Mutating a minibinder against a class IV aminotransferase

The target was a class IV aminotransferase from Bacteroidota, possibly just one domain of it.

Target sequence: MRILETIQIQNGEILQISYHQARMNAARKQLWQCDNVIDLASTLVVPVEHQNGIVRCRVVYQQEIEEIQFIPYQWKNIRSIKVVEAPPIDYAIKWLERDAFTQLLQENPEVDELIITQNGWVSDATIANLAFWDGKQWLTPNTPLLKGTKRQYLLDTNQIAEKAIKVEDLKHFEKVCLINTFRDLSHEDAISL

Starting binder: EKEEEEEDEFLDSLRRIKRGIKKLIKDLEEKDGDSPENKEFIEILREILMKIKKVLIDYYDGI

Here is the predicted structure of the unmutated complex.
Amino acid sequence: MRILETIQIQNGEILQISYHQARMNAARKQLWQCDNVIDLASTLVVPVEHQNGIVRCRVVYQQEIEEIQFIPYQWKNIRSIKVVEAPPIDYAIKWLERDAFTQLLQENPEVDELIITQNGWVSDATIANLAFWDGKQWLTPNTPLLKGTKRQYLLDTNQIAEKAIKVEDLKHFEKVCLINTFRDLSHEDAISL
Amino acid sequence: EKEEEEEDEFLDSLRRIKRGIKKLIKDLEEKDGDSPENKEFIEILREILMKIKKVLIDYYDGI
């Protein structure tokens, strides 16, 4: 099964590469017991045509890297979100196949995104982790489907804190922010609850 | 640069097609969603929509 890293290139600079390297190392060790490191910093050569603006770098791999793509990134305004209880989703590793998320969005066509819950516990959106504003601080579920690289950075820098969040707790939060490689923690981009 | 512009146009076209298909499904369901012919057509439209959504969600994914 193929695995993905999605990396932001900003004006030719590879952002947060150490977090992506760590996630790749962990996945390769878990699945194939590979202890050797494929160094992303020396492997990723940003093409000359991608030296400006925001670019999405896709690294598709298994034991070895199979594909590297650079694709200009377009921001998507996400303005509506809805709570959806879903059957178990196995996504603790960033699998290339994401059909479970696509199916959930298909079943809920009236909204831009979802707050996915697992047995009543809040987890992730389809393309991002979630951070909730309680009026004083940003809190992220301690039960993500996937431990995102931006999520980990925000935890490491004390910008968000983990919390066990149930569906019924959501009424106590003012807004939710989608956080991922391309989406920073932001009051302006957050969706009112 | 030329390849970047073509990809942007492709994604914009997919978004427009997605919106058009969603509107068509809604219109069909509101007018005569129970007819066997419309149910079959709506099912085909939903399959196409699923494939378009798969491409778009994979594009916007950054978790």

All structures and binding effects described here were computed, and none was measured.

The first mutant was Asp12→Val + Arg15→Glu + Ile57→Leu, in a starting binder whose placement on the target was too uncertain to assign contacts. It came out far ahead in the prediction and became the reference. Leu57, on the binder's second helix, nestled against the target's Arg98, Phe101, Thr102, Thr126 and Ile127. On the first helix, Glu15 grazed target Lys76 and Val12 made no lasting contact. Leucine plausibly suited that partly hydrophobic patch, though the three mutations shared the credit.

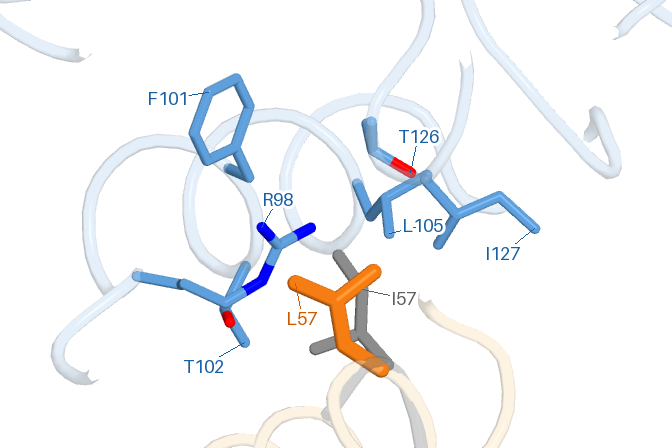
Ile57→Leu near target Phe101, Thr102 and Ile127, with the old side chain gray, the new one orange and target residues blue. In every panel, a dashed line is a polar contact in that particular model; only those that persist from model to model count as bonds in the text.

Next came Glu7→Gln + Glu15→Asp + Leu57→Tyr. Glu7 had rested on the target's Ile71 and Pro72, Glu15 near Lys76, and Leu57 in the Phe101 patch. The calculation strongly disfavored this mutant. With no reliable binding mode left, contacts could not show which mutation was responsible.

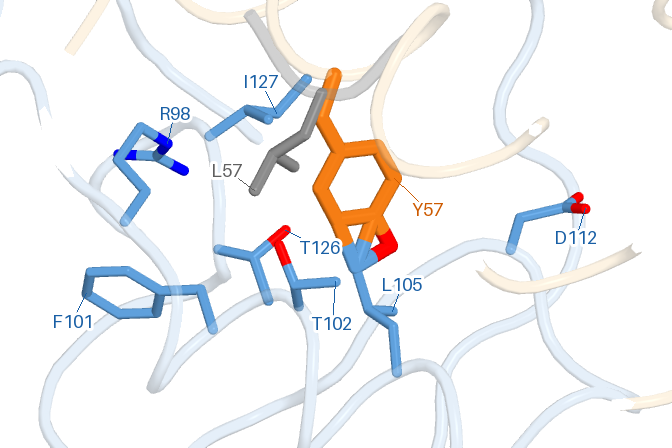
Leu57→Tyr with target Phe101, Thr102, Leu105 and Ile127.

Lys22→Thr + Met50→Tyr replaced a lysine that brushed target Pro109 and a second-helix methionine lying against Thr102, Gln103 and Gln106. The pair was predicted to stabilize the complex and became the reference. Tyr50 kept methionine's partners and added a hydrogen bond to target Asp99, while Thr22 had no consistent contact. Binder Tyr59 also gained hydrogen bonds to the backbone of target Pro72 and Gln74, so the benefit may have been spread out.

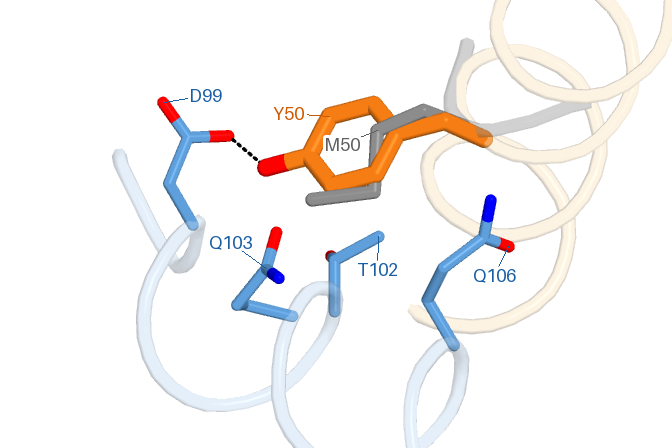
Met50→Tyr with target Asp99, Thr102, Gln103 and Gln106.

Tyr50→Lys + Leu57→Lys changed both that tyrosine and the leucine against target Phe101. This was expected to be a much weaker binder. It had no dependable placement, possibly because flexible, charged side chains had replaced two packing residues, one of them close to the target's positive Arg98.

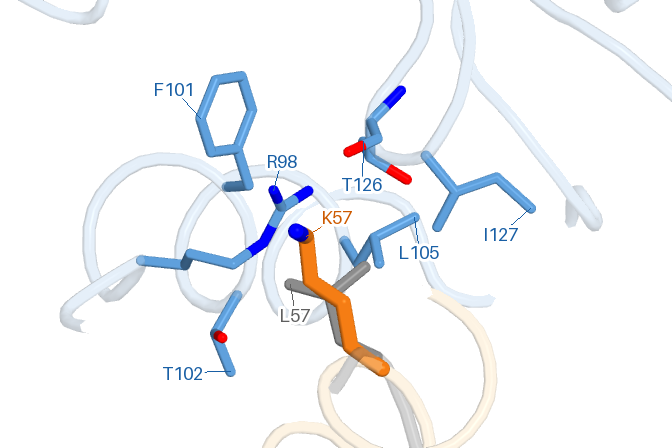
Leu57→Lys, overlaid on the earlier design's pose, with target Arg98, Phe101 and Ile127.

In Leu11→Ile + Arg46→Leu + Leu57→His, Leu11 had skimmed target Gln74, Arg46's backbone had hydrogen-bonded to Gln106, and Leu57 had occupied its patch. The mutant came out behind in the prediction. His57 stayed against Phe101 and hydrogen-bonded to Thr126, but Ile11 and Leu46 contributed little, and binder Asp58 lost its salt bridge to target Arg58. A polar ring may have been a poor trade for leucine.

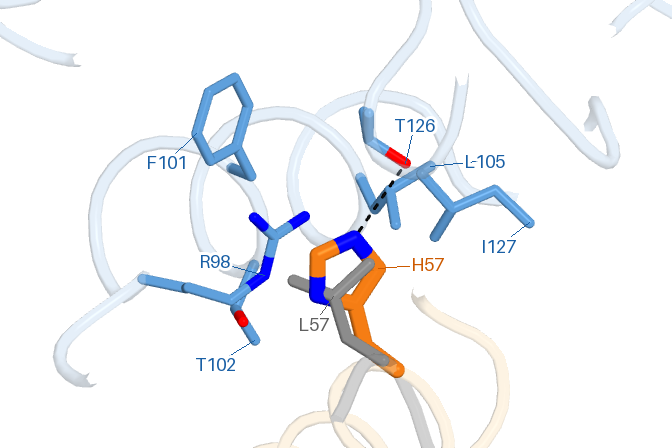
Leu57→His with target Phe101, Leu105, Thr126 and Ile127.

Leu57→Tyr + Gly62→Ala altered the same leucine and a glycine in the binder's C-terminal tail, whose backbone paired with target Ile127 and Thr181. The calculation disfavored it. Tyr57 touched Leu105 and Ile127 but missed Phe101, suggesting that the ring fitted poorly. Ala62 packed against Asn180, Thr181 and Phe182 but lost the backbone bond to Ile127.

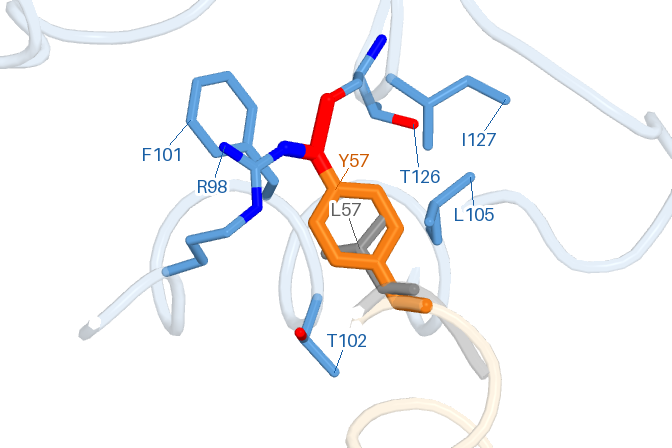
Leu57→Tyr with target Phe101, Leu105 and Ile127.

Lys53→Ala + Asp61→Tyr replaced a second-helix lysine hydrogen-bonded to target Gln106 and a tail aspartate salt-bridged to Lys94 and Arg98. These mutations were predicted to destabilize the complex. Ala53 made only light contact, while Tyr61 packed broadly and hydrogen-bonded to target Tyr91. The extra packing probably could not replace a negative charge beside two positive residues.

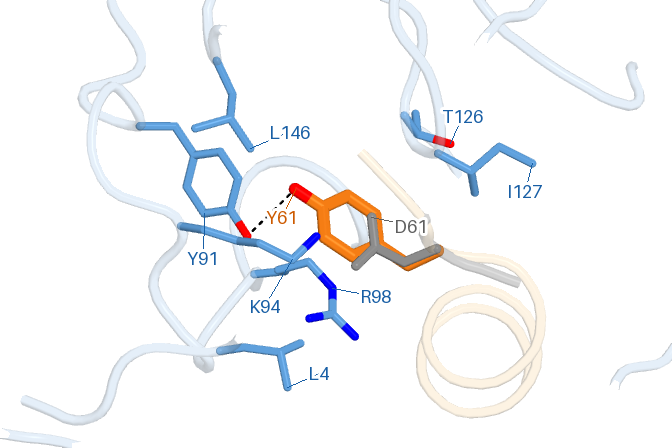
Asp61→Tyr with target Tyr91, Lys94, Arg98 and Ile127.

Tyr50→Phe + Ile63→Leu removed the hydroxyl bonded to target Asp99 and reshaped the terminal residue, which lay against Asp124, Ala128, Asn129 and Leu146. The prediction was essentially unchanged, and the reference stayed. Phe50 retained the packing, and Leu63 kept the backbone bonds to target Arg23, Lys94 and Ile127. Tyr50's hydroxyl therefore seemed dispensable.

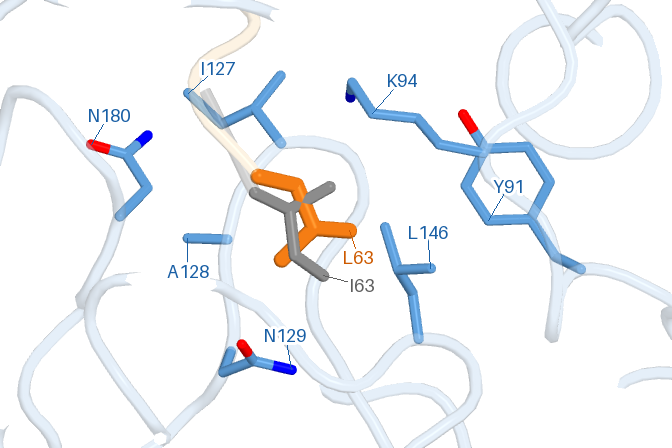
Ile63→Leu with target Ile127, Ala128, Asn129 and Leu146.

Asp58→His + Tyr59→Glu sat near the end of the second helix. Asp58 had paired with target Arg58, and Tyr59 had lain along Arg56, Ile71, Tyr73 and Gln74. A weaker binder was expected. His58 touched target Leu96 and Glu59 formed a salt bridge with Arg56, which apparently did not repay the lost charge pair and aromatic packing.

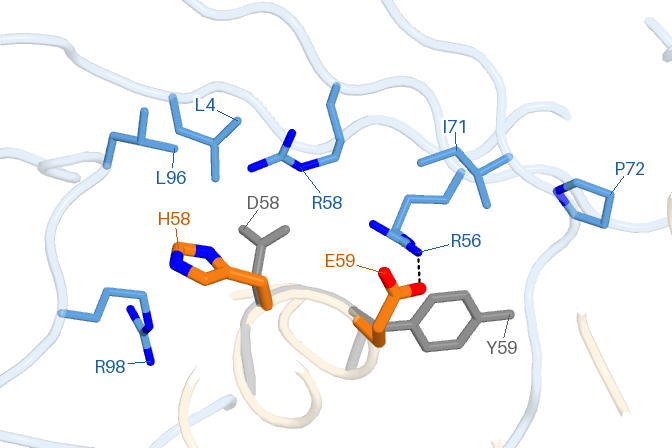
Asp58→His + Tyr59→Glu with target Arg56, Arg58, Ile71 and Leu96.

In Glu15→Ser + Leu49→Ile + Lys54→Ile, the first two residues had only grazed target Lys76 and Gln106, respectively, whereas Lys54 had salt-bridged Glu97 and Asp99. This mutant fell far behind in the prediction. Ser15 lost contact, Ile49 remained marginal, and Ile54 rested on Thr102. Binder Tyr50 also lost its bond to Asp99. Leaving that acidic pair without a positive partner was the likeliest cost.

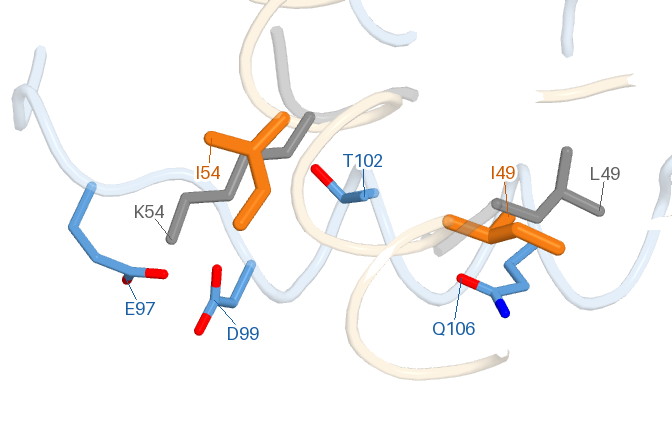
Lys54→Ile + Leu49→Ile with target Glu97, Asp99, Thr102 and Gln106.

Leu11→Val + Tyr59→Phe + Ile63→Tyr involved the leucine near target Gln74, the tyrosine bonded to the Pro72 and Gln74 backbone, and the terminal isoleucine beside Leu146. The calculation showed no real preference, so the reference was kept. Val11 packed against Gln74, while Phe59 held on to Ile71 without the hydroxyl's bonds. Tyr63 reached Tyr91 and Phe101 and hydrogen-bonded to Asp124. Either both tyrosine swaps were tolerated or their effects cancelled.

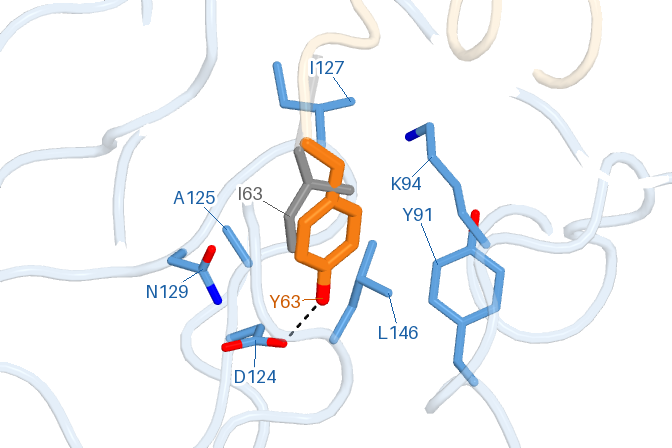
Ile63→Tyr with target Tyr91, Asp124, Ile127 and Leu146.

Arg46→Met + Lys53→His + Leu57→Val changed two residues hydrogen-bonded to target Gln106, along with the leucine against Phe101. Destabilization of the complex was predicted. Met46 kept its backbone bond and His53 packed against Leu105 and Gln106, but Val57 touched only Leu105. Valine was probably too short to fill leucine's place.

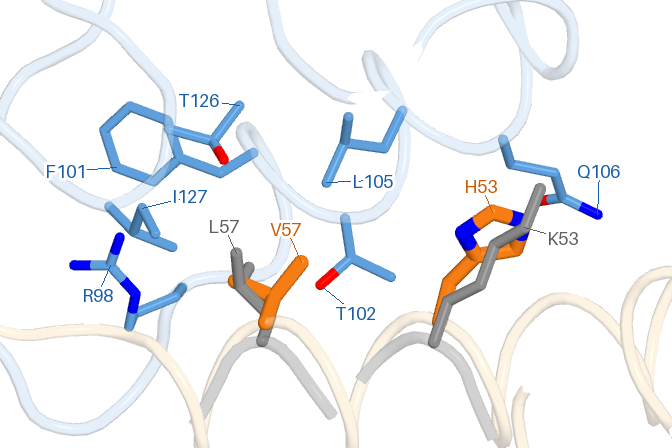
Leu57→Val + Lys53→His with target Phe101, Leu105 and Gln106.

Tyr50→Phe + Leu57→Met + Tyr60→Asn combined the tyrosine at target Asp99, the leucine at Phe101 and a tyrosine lying against Lys76 and Ile127. It was disfavored by the calculation. Phe50 and Met57 both packed well, while Asn60 no longer reached Lys76. Since Phe50 had been tolerated earlier, the cost probably lay in methionine's flexibility or the lost ring at 60.

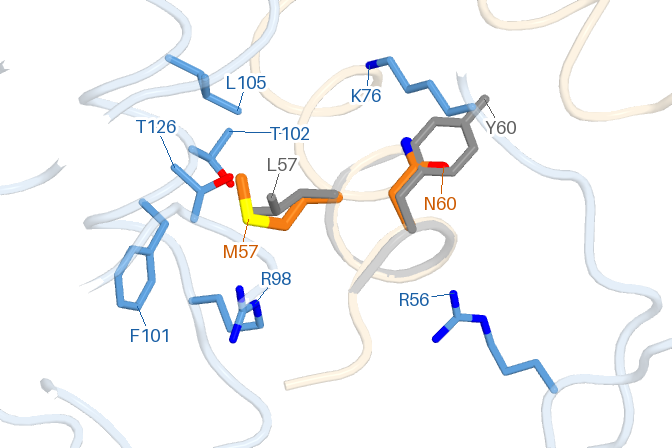
Leu57→Met + Tyr60→Asn with target Lys76, Arg98, Phe101 and Leu105.

Glu7→Tyr + Asp61→Ala replaced the acid touching target Pro72 and the one paired with Lys94 and Arg98. The result was expected to bind more weakly. Tyr7 touched Ile71, and Ala61 stayed against Arg98 and Ile127 without salt bridges. Binder Ile63 also lost its backbone bond to Ile127, hinting that the aspartate helped seat the tail.

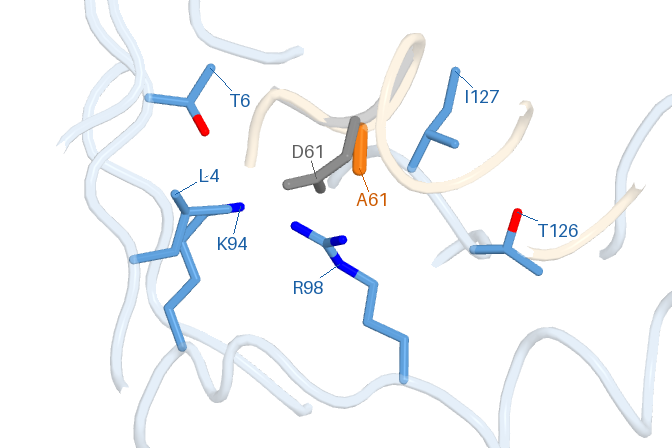
Asp61→Ala with target Lys94, Arg98 and Ile127.

Tyr60→His + Asp61→Tyr changed the ring against target Lys76 and Ile127 together with the neighboring salt-bridging aspartate. The prediction put it far behind the reference. His60 kept the same partners and Tyr61 packed widely, but the salt bridges and Ile63's backbone bond to target Ile127 were gone. This again pointed to the charge at 61, although His60 may have added to the loss.

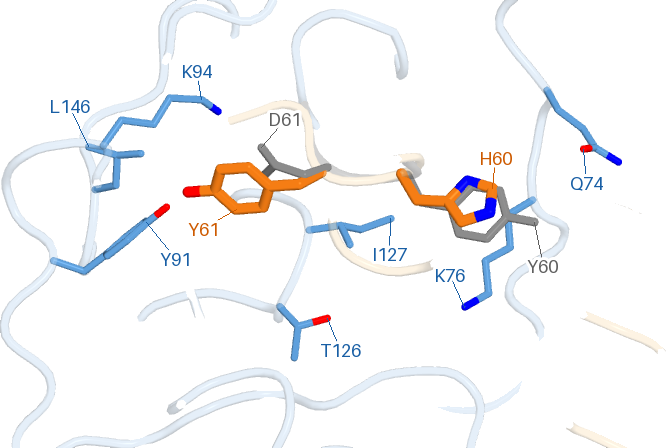
Tyr60→His + Asp61→Tyr with target Lys76, Tyr91, Lys94 and Ile127.

Glu7→Val + Lys53→Ala replaced the glutamate against target Pro72 and the lysine bonded to Gln106. This mutant was favored by the calculation and became the reference. Both new side chains made only glancing contact, but binder Glu3 now touched Pro72, Glu4's backbone bonded to Gln74, and Thr22 met Pro109. The first helix may have settled closer, though the contacts did not clearly explain the gain. Ala53's presence here also suggested that Tyr61 had been the liability in their earlier pairing.

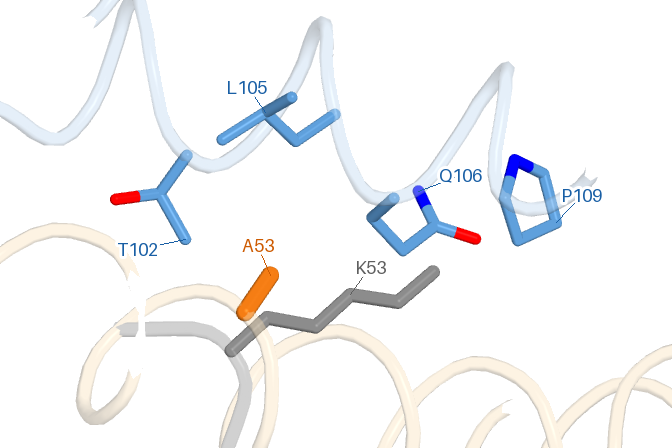
Lys53→Ala with target Thr102, Leu105, Gln106 and Pro109.

That mutant was the best overall, with a confidently modelled interface and far stronger predicted binding than the start. It carried Glu7→Val + Asp12→Val + Arg15→Glu + Lys22→Thr + Met50→Tyr + Lys53→Ala + Ile57→Leu.

Final binder: EKEEEEVDEFLVSLERIKRGITKLIKDLEEKDGDSPENKEFIEILREILYKIAKVLLDYYDGI

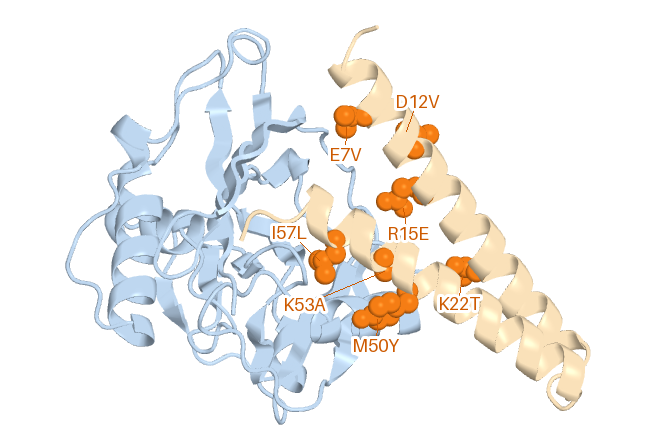
The final complex, with the target pale blue, the binder pale orange and side chains differing from the start as orange spheres.

Although mutations were always tested in groups, the predictions favored an interface carried by the binder's second helix and tail. They favored leucine at 57 against target Phe101, Thr102 and Leu105, and an aromatic ring at 50 against Thr102, Gln103 and Gln106. Complementary charges mattered too, it seemed: binder Lys54 faced target Asp99, Asp58 faced Arg58 and Arg98, Asp61 faced Lys94 and Arg98, and on the first helix Glu15 faced Lys76. Aromatics were preferred at 59, against target Ile71, and tyrosine at 60, against Lys76 and Ile127. Gly62 and Ile63 held the tail through backbone hydrogen bonds, with leucine or tyrosine also tolerated at 63, and small nonpolar residues were accepted at 7 and 53.

The predictions argued against replacing Leu57 with anything shorter, bulkier, polar or more flexible, and against giving up the charges at 54, 58 or 61 for extra packing.